# Reading mutations in a minibinder against a TIM barrel

The starting design is a 67-residue minibinder, modelled with its third strand paired against a strand of the target, a xylose isomerase-like TIM barrel from Alphaproteobacteria. Its first helix lies beside a target helix.

Target sequence: MIDVAKKIGIQTIVIPFVAPENRPSSAQGWKEFGERLVSASKPVLNAGLGFAWHNHDFEMVPVDGQAPLDLIAAASEDIQIELDLAWIKFSGEDPVQWIEKYSGRLVAVHVKDIAPVGENADEDGWADVGYGTMDWPAIKRAMDAALVRRYVIEHDNPNDHKRMAQRSLATVQSF

Starting design: MVDFELFYDKETGKVELEVIIENPNHEIIIRFKVPKDKLESLLQFFIKAFPEGEPELEKLLDEVKKL

Computed backbone of the complex, before any changes:
Amino acid sequence: MIDVAKKIGIQTIVIPFVAPENRPSSAQGWKEFGERLVSASKPVLNAGLGFAWHNHDFEMVPVDGQAPLDLIAAASEDIQIELDLAWIKFSGEDPVQWIEKYSGRLVAVHVKDIAPVGENADEDGWADVGYGTMDWPAIKRAMDAALVRRYVIEHDNPNDHKRMAQRSLATVQSF
Amino acid sequence: MVDFELFYDKETGKVELEVIIENPNHEIIIRFKVPKDKLESLLQFFIKAFPEGEPELEKLLDEVKKL
């Protein structure tokens, strides 16, 4: 991973996931997980790369009254965040509030969209950007205020990758 | 300016392709996680969409054919 990242100009190593069986069940466990991420980040930072965590839904669900994402981020300011807006919305949280909360620590934002509940089941409920339920005008204003410069367009299960790319890029370029 | 990055995971047989579009205010990345057998047609789509990137895309297309 690191060798490929350096060869093709990737500037940040992003950790996207921890398997369910390895997820702590307590706030203290998540704090200790964050400390392990700090230790793992040292070779990456020493190589001149950034180190970031990319959220899904489970980091938004409080454990002992605290979100795992907050506990991970609290372990070190050197852990940057690649914030996935659609997973935040999926979890029942407000993407705008999370962008504002981590202003200054967002190396990228995943610009993904989510269909109304019960729609697009054959695409796992995801939508091309601009064709779902996300409030992109409000999100764009929040991203501008947070000085987010990197937008990662994704759809986790598109039936047509060309349609997804064409529609989503057009939406984002209209921002 | 358009740039392209490819990562192949031999264990899953999936490819992550990033199409990177730089403009004065932002960097827009379109990220694809697809089976390698769908990459050729996707790259050919981008050759048509971004003619200025054709030499780099043709290099990637040649690399995908070797996978």

Binder residues 27, 29 and 31 form backbone hydrogen bonds with target Arg149, Tyr151 and Ile153. The binder's Phe32, Val34, Leu42 and Phe45 meet the target helix around His161 and Lys162.

All structures and outcomes here come from computer prediction, not laboratory measurement. Each mutant is compared with the working design, the best binder so far.

## Phe7→Tyr

Q: What does Phe7→Tyr do in the binder's first strand?

A: Predicted affinity is essentially unchanged, so Phe7 stays. Phenylalanine has no consistent target contact, and tyrosine only grazes target Ala5, apparently too little to matter.

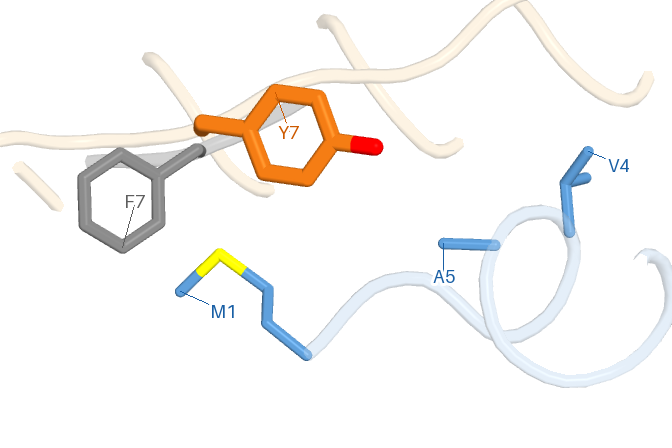
Phe7→Tyr near target Met1, Val4 and Ala5, with the old side chain gray, the new one orange and target residues blue. In every panel, a dashed line is a polar contact in that particular model; some don't hold up in repeat predictions, and the text doesn't count them.

## Phe32→Gln

Q: How does Phe32→Gln fare in the pairing strand?

A: It is expected to enhance affinity and enters the working design. Glutamine keeps phenylalanine's contacts with target His161 and Met164 but leaves Ala165, which binder Ile30 and Phe46 now reach. The slimmer side chain may let its neighbours settle closer.

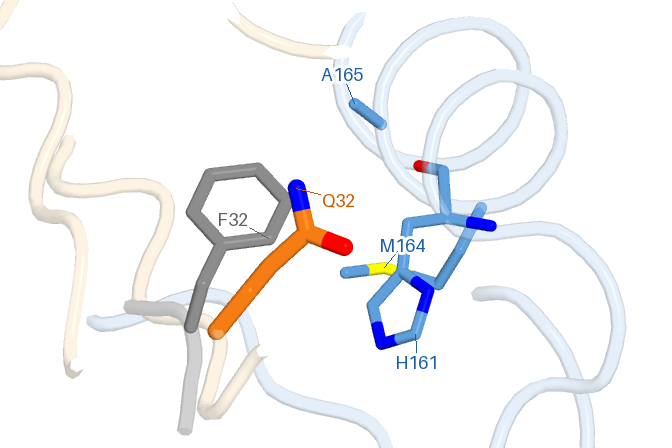
Phe32→Gln with target His161, Met164 and Ala165.

## Ile30→Leu

Q: Does Ile30→Leu, in the same strand, make a difference?

A: Expected affinity holds steady, and Ile30 remains. Leucine keeps target Ile153, Ala165 and Leu169 and adds Met164, while binder Ile21 loses Leu169. This hydrophobic patch seems to accept either isomer.

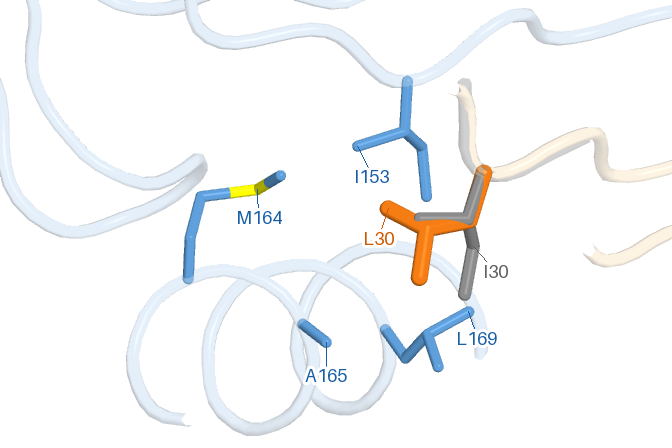
Ile30→Leu with target Ile153, Met164, Ala165 and Leu169.

## Ile28→Lys and Ser41→Pro

Q: What follows from Ile28→Lys in the pairing strand with Ser41→Pro in the first helix?

A: The pair is expected to reduce affinity and is dropped. Lysine retains target Ile153 and Val172 and adds Tyr151, but brings charge to a nonpolar surface. Proline loses serine's hydrogen bond to target Lys162 and may strain the helix. Either mutation could be responsible.

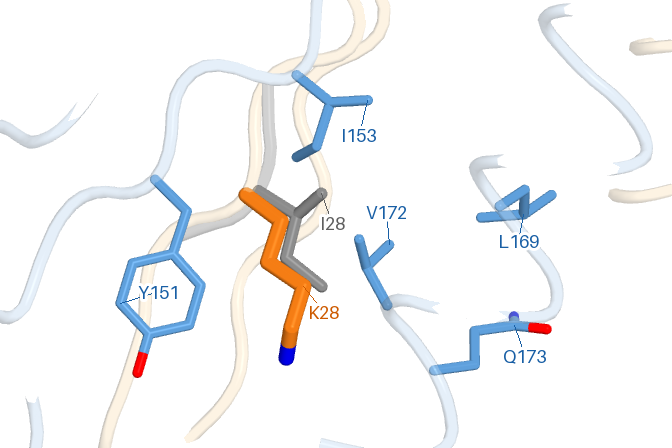
Ile28→Lys with target Tyr151, Ile153 and Val172.

## Ile30→Arg

Q: What happens with Ile30→Arg?

A: This mutation is expected to reduce affinity sharply and is discarded. Isoleucine rests on target Ile153, Ala165 and Leu169, whereas the mutant cannot be placed reliably on the target. A long, charged side chain probably fits poorly among these hydrophobic residues.

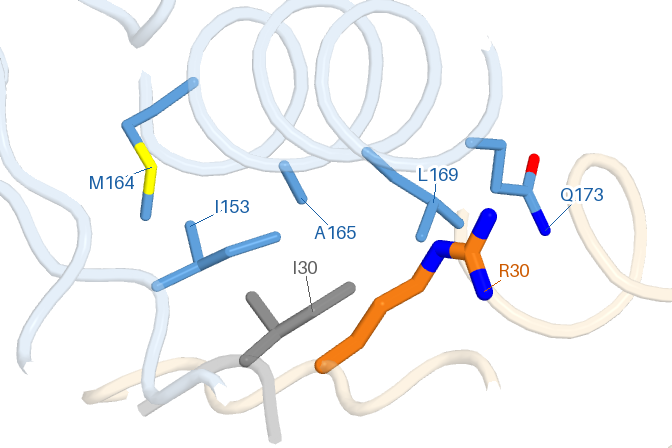
Ile30→Arg, overlaid on the earlier design's pose, with target Ile153, Ala165 and Leu169.

## Val34→Thr

Q: How does Val34→Thr, late in the pairing strand, compare?

A: A reduction in affinity is expected, so Val34 is kept. Both residues touch target His161, but threonine replaces a methyl with a hydroxyl, which may suit the ring less well. The binder's Ser41 also loses its hydrogen bond to target Lys162.

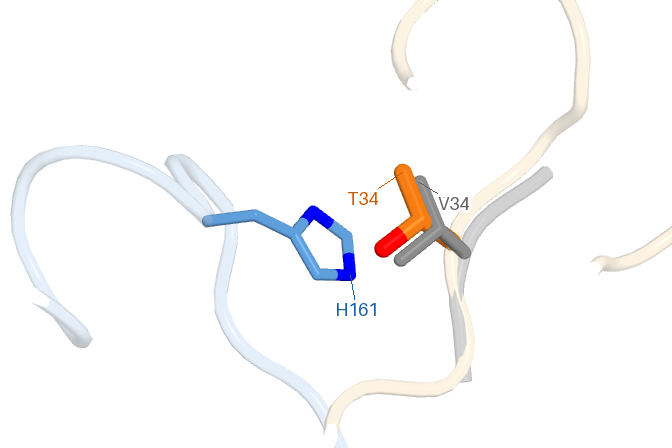
Val34→Thr beside target His161.

## Ile21→Thr

Q: What is the effect of Ile21→Thr in the second strand?

A: It is expected to reduce affinity, and Ile21 stays. Isoleucine sits against target Leu169, which the shorter, polar threonine only brushes. Binder Phe50 gains contact with that leucine, apparently without making up the loss.

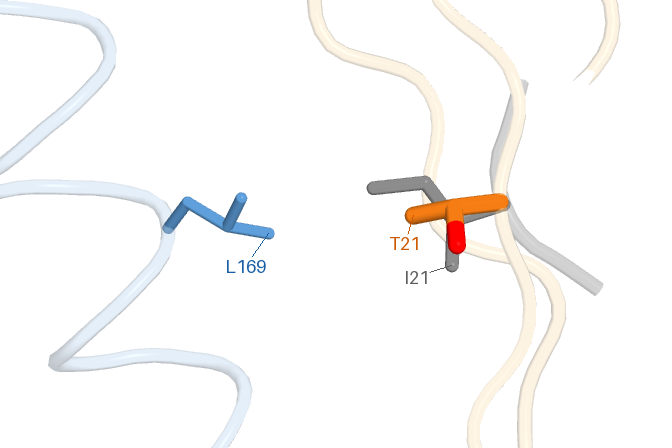
Ile21→Thr beside target Leu169.

## Glu22→Gln and Leu42→Ile

Q: How do Glu22→Gln in the second strand and Leu42→Ile in the first helix fare together?

A: Expected affinity falls, and neither is retained. Glutamine loses a glancing contact with target Arg149, and binder Pro24 loses its backbone hydrogen bond there. Isoleucine keeps target His161 but misses Lys162, perhaps because it branches closer to the backbone. The two effects cannot be separated.

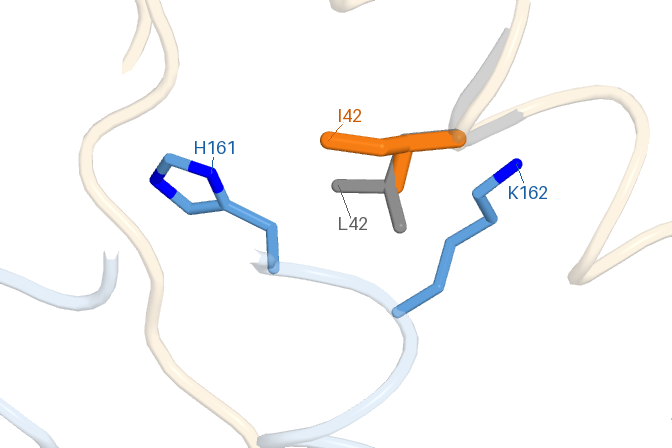
Leu42→Ile with target His161 and Lys162.

## Lys33→Arg and Ala49→Met

Q: What comes of Lys33→Arg in the pairing strand with Ala49→Met in the first helix?

A: Together they are expected to enhance affinity, and both join the working design. Arginine preserves lysine's backbone hydrogen bond to target His161. Methionine reaches target Gln166, where alanine had no lasting contact, and binder Phe50 gains target Leu169. Broader packing is a plausible cause, though neither mutation is tested alone.

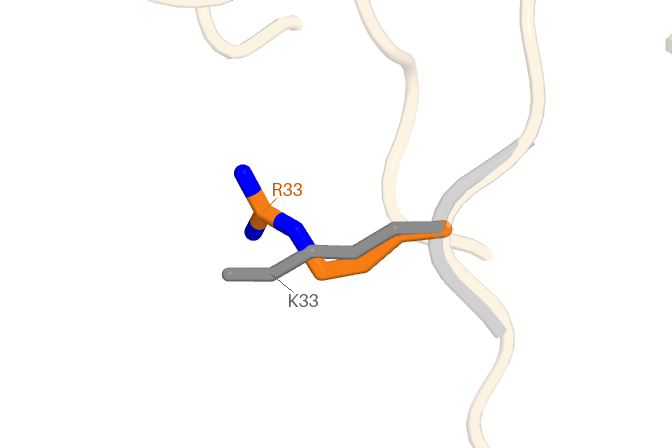
Lys33→Arg, with no target residue near enough to draw.

## Phe7→Tyr and Val34→Ser

Q: What if Phe7→Tyr is combined with Val34→Ser?

A: The combination is expected to reduce affinity and is set aside. Tyrosine now contacts target Lys7, and serine still touches His161, but binder Gln32 loses target Met164. Since Phe7→Tyr alone was neutral on the starting design, the small, polar serine is the likelier cause.

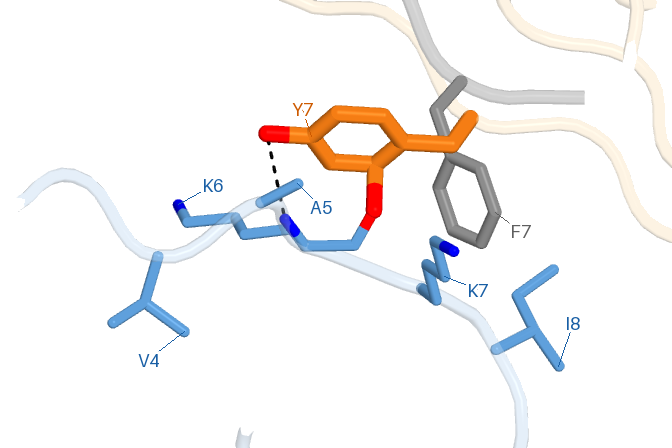
Phe7→Tyr near target Val4 through Ile8.

## Val34→Lys and Pro35→Glu

Q: How does the pairing strand respond to Val34→Lys with Pro35→Glu?

A: A large reduction in affinity is expected, so both are dropped. Lysine trades valine's packing on target His161 for a hydrogen bond, and glutamate loses proline's light touch there. Binder Leu42 loses both His161 and Lys162. Nonpolar packing seems important here, although removing proline may also contribute.

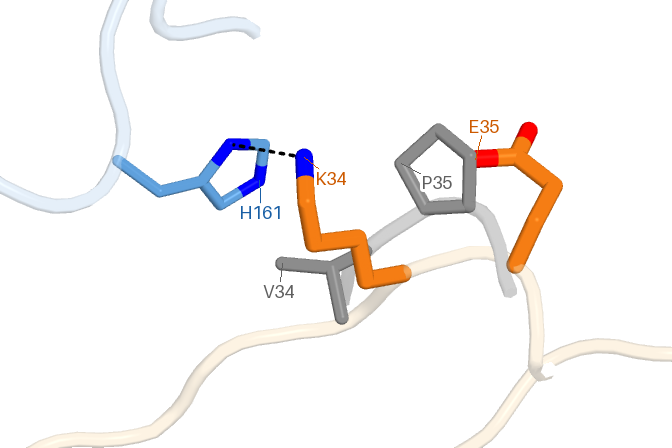
Val34→Lys and Pro35→Glu near target His161.

## Glu27→Asp

Q: What does Glu27→Asp do at the start of the pairing strand?

A: Predicted affinity stays about level, and Glu27 remains. The shorter aspartate loses the salt bridge to target Arg150 but keeps the backbone hydrogen bonds with Arg149 and Tyr151, suggesting that the bridge adds little.

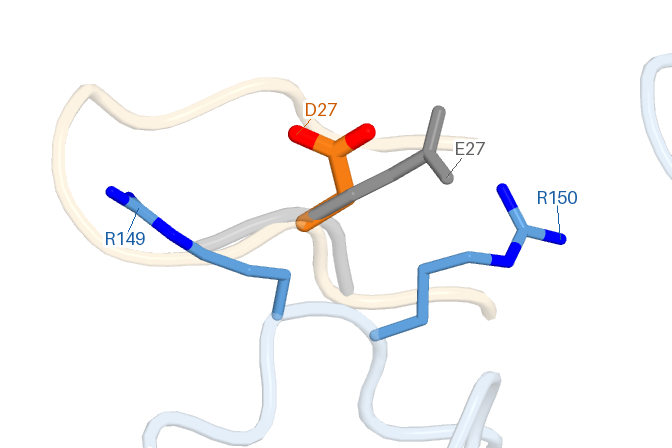
Glu27→Asp with target Arg149 and Arg150.

## Glu58→Leu

Q: What is the result of Glu58→Leu in the second helix?

A: Affinity is expected to be enhanced, and Leu58 is carried forward. Neither side chain makes steady target contact, although binder Phe45 gains target Gln166. The contacts offer no direct explanation; an effect on the binder's own fold is possible.

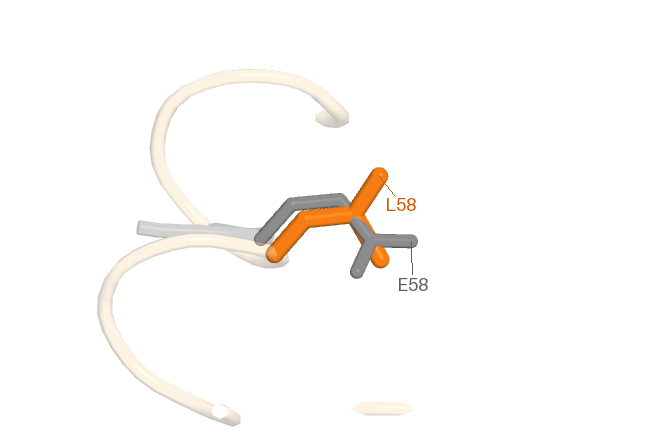
Glu58→Leu, with no target residue close enough to show.

## Glu27→Asp, revisited

Q: How does Glu27→Asp behave in the current working design?

A: Again no real change in affinity is expected, and glutamate stays. The salt bridge to target Arg150 disappears while the backbone pairing survives.

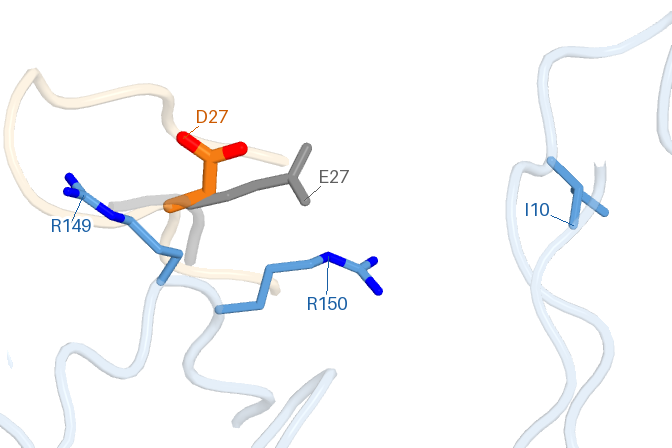
Glu27→Asp near target Ile10, Arg149 and Arg150.

## Glu27→Lys

Q: What about reversing the charge with Glu27→Lys?

A: Expected affinity is much the same, so the mutation is not adopted. Lysine lies against target Arg150 despite their like charges and keeps the backbone hydrogen bonds. All the variants here suggest that the backbone matters more than the side chain.

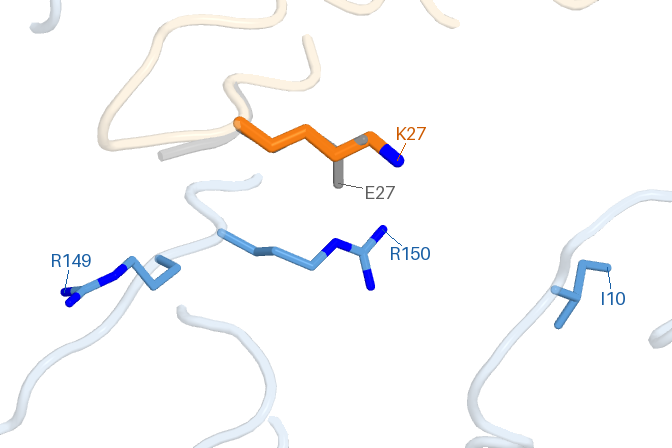
Glu27→Lys near target Ile10, Arg149 and Arg150.

## Phe45→Trp and Phe50→Tyr

Q: How do Phe45→Trp in the first helix and Phe50→Tyr in the following loop perform?

A: They are expected to reduce affinity, and both phenylalanines stay. Tryptophan keeps target Lys162 and Gln166 and gains Ala165, which binder Phe46 loses. Tyrosine only skims target Leu169, where phenylalanine was well seated. Extra bulk at either position may disturb the fit.

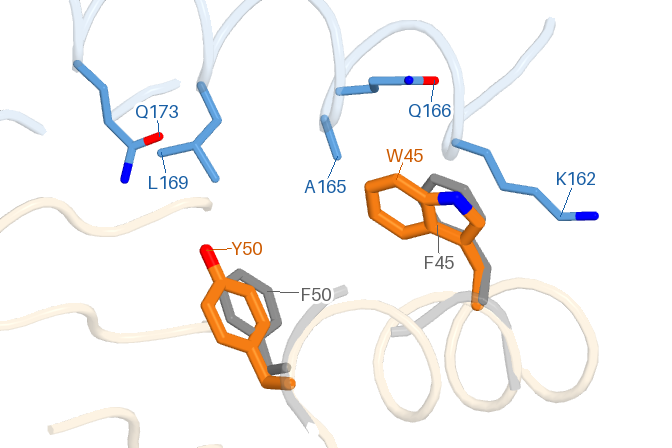
Phe45→Trp and Phe50→Tyr with target Lys162, Ala165, Gln166, Leu169 and Gln173.

## Gln32→Phe

Q: What happens when Gln32→Phe restores the original residue?

A: This is expected to reduce affinity, so Gln32 is retained. The ring regains target Ala165, but binder Ile30 loses that contact, Arg33 loses its hydrogen bond to target His161, and Leu42 loses target Lys162. Phenylalanine again appears to crowd its neighbours.

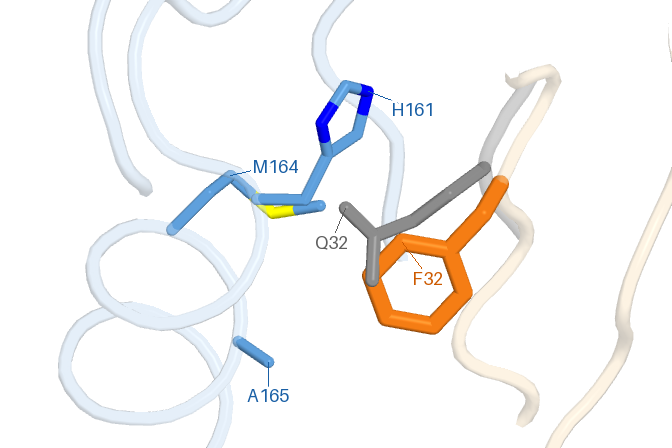
Gln32→Phe with target His161, Met164 and Ala165.

## Ile29→Asn and Ile30→Phe

Q: What do Ile29→Asn and Ile30→Phe do in the middle of the pairing strand?

A: They are expected to reduce affinity greatly and are discarded. Asparagine keeps the backbone pairing and target Val152 but loses Arg150. Phenylalanine adds target Met164, yet binder Ile21 and Phe50 both lose Leu169. Polarity at 29, bulk at 30, or both could be the cause.

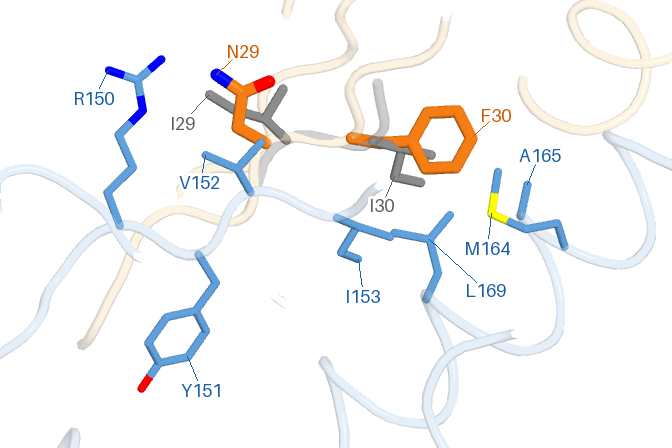
Ile29→Asn and Ile30→Phe with target Arg150 through Ile153, Met164, Ala165 and Leu169.

## The resulting design

The best design overall carries Phe32→Gln, Lys33→Arg, Ala49→Met and Glu58→Leu, and is expected to have far higher affinity than the start. In its confidently predicted interface, Met49 rests on target Leu169.

Final design: MVDFELFYDKETGKVELEVIIENPNHEIIIRQRVPKDKLESLLQFFIKMFPEGEPELLKLLDEVKKL

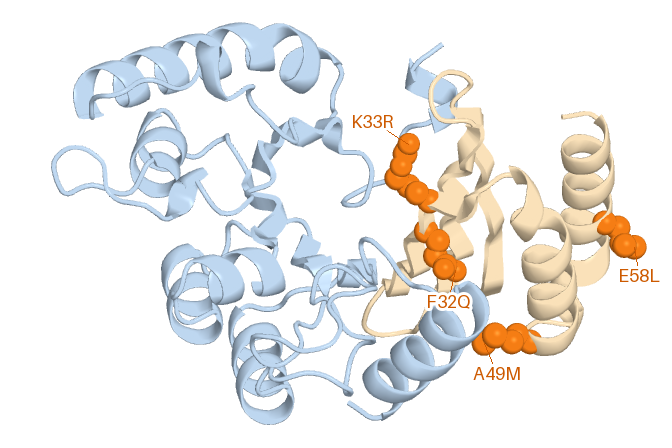
The final complex, with the target pale blue, the binder pale orange and side chains that differ from the start as orange spheres.

## What this target wants

The predictions favor a binder strand whose positions 27, 29 and 31 pair with the target backbone from Arg149 to Ile153. Position 27 tolerates either charge. Position 30 suits isoleucine or leucine against target Ile153, Ala165 and Leu169, with isoleucines at 21, 28 and 29 around it.

Near target His161, they favor glutamine over phenylalanine at binder position 32 and nonpolar valine at 34. The binder's Ser41, Leu42, Phe45, Phe46, Met49 and Phe50 cover the target helix from His161 to Leu169, though none is tested alone. Leucine is preferred to glutamate at binder position 58, away from the interface.

The predictions argue against arginine at 30 and polar residues at 21 or 34. With less certainty, because the mutations come in pairs, they also disfavor charge at 28, asparagine at 29, proline at 41 and bulkier side chains at 30, 45 or 50.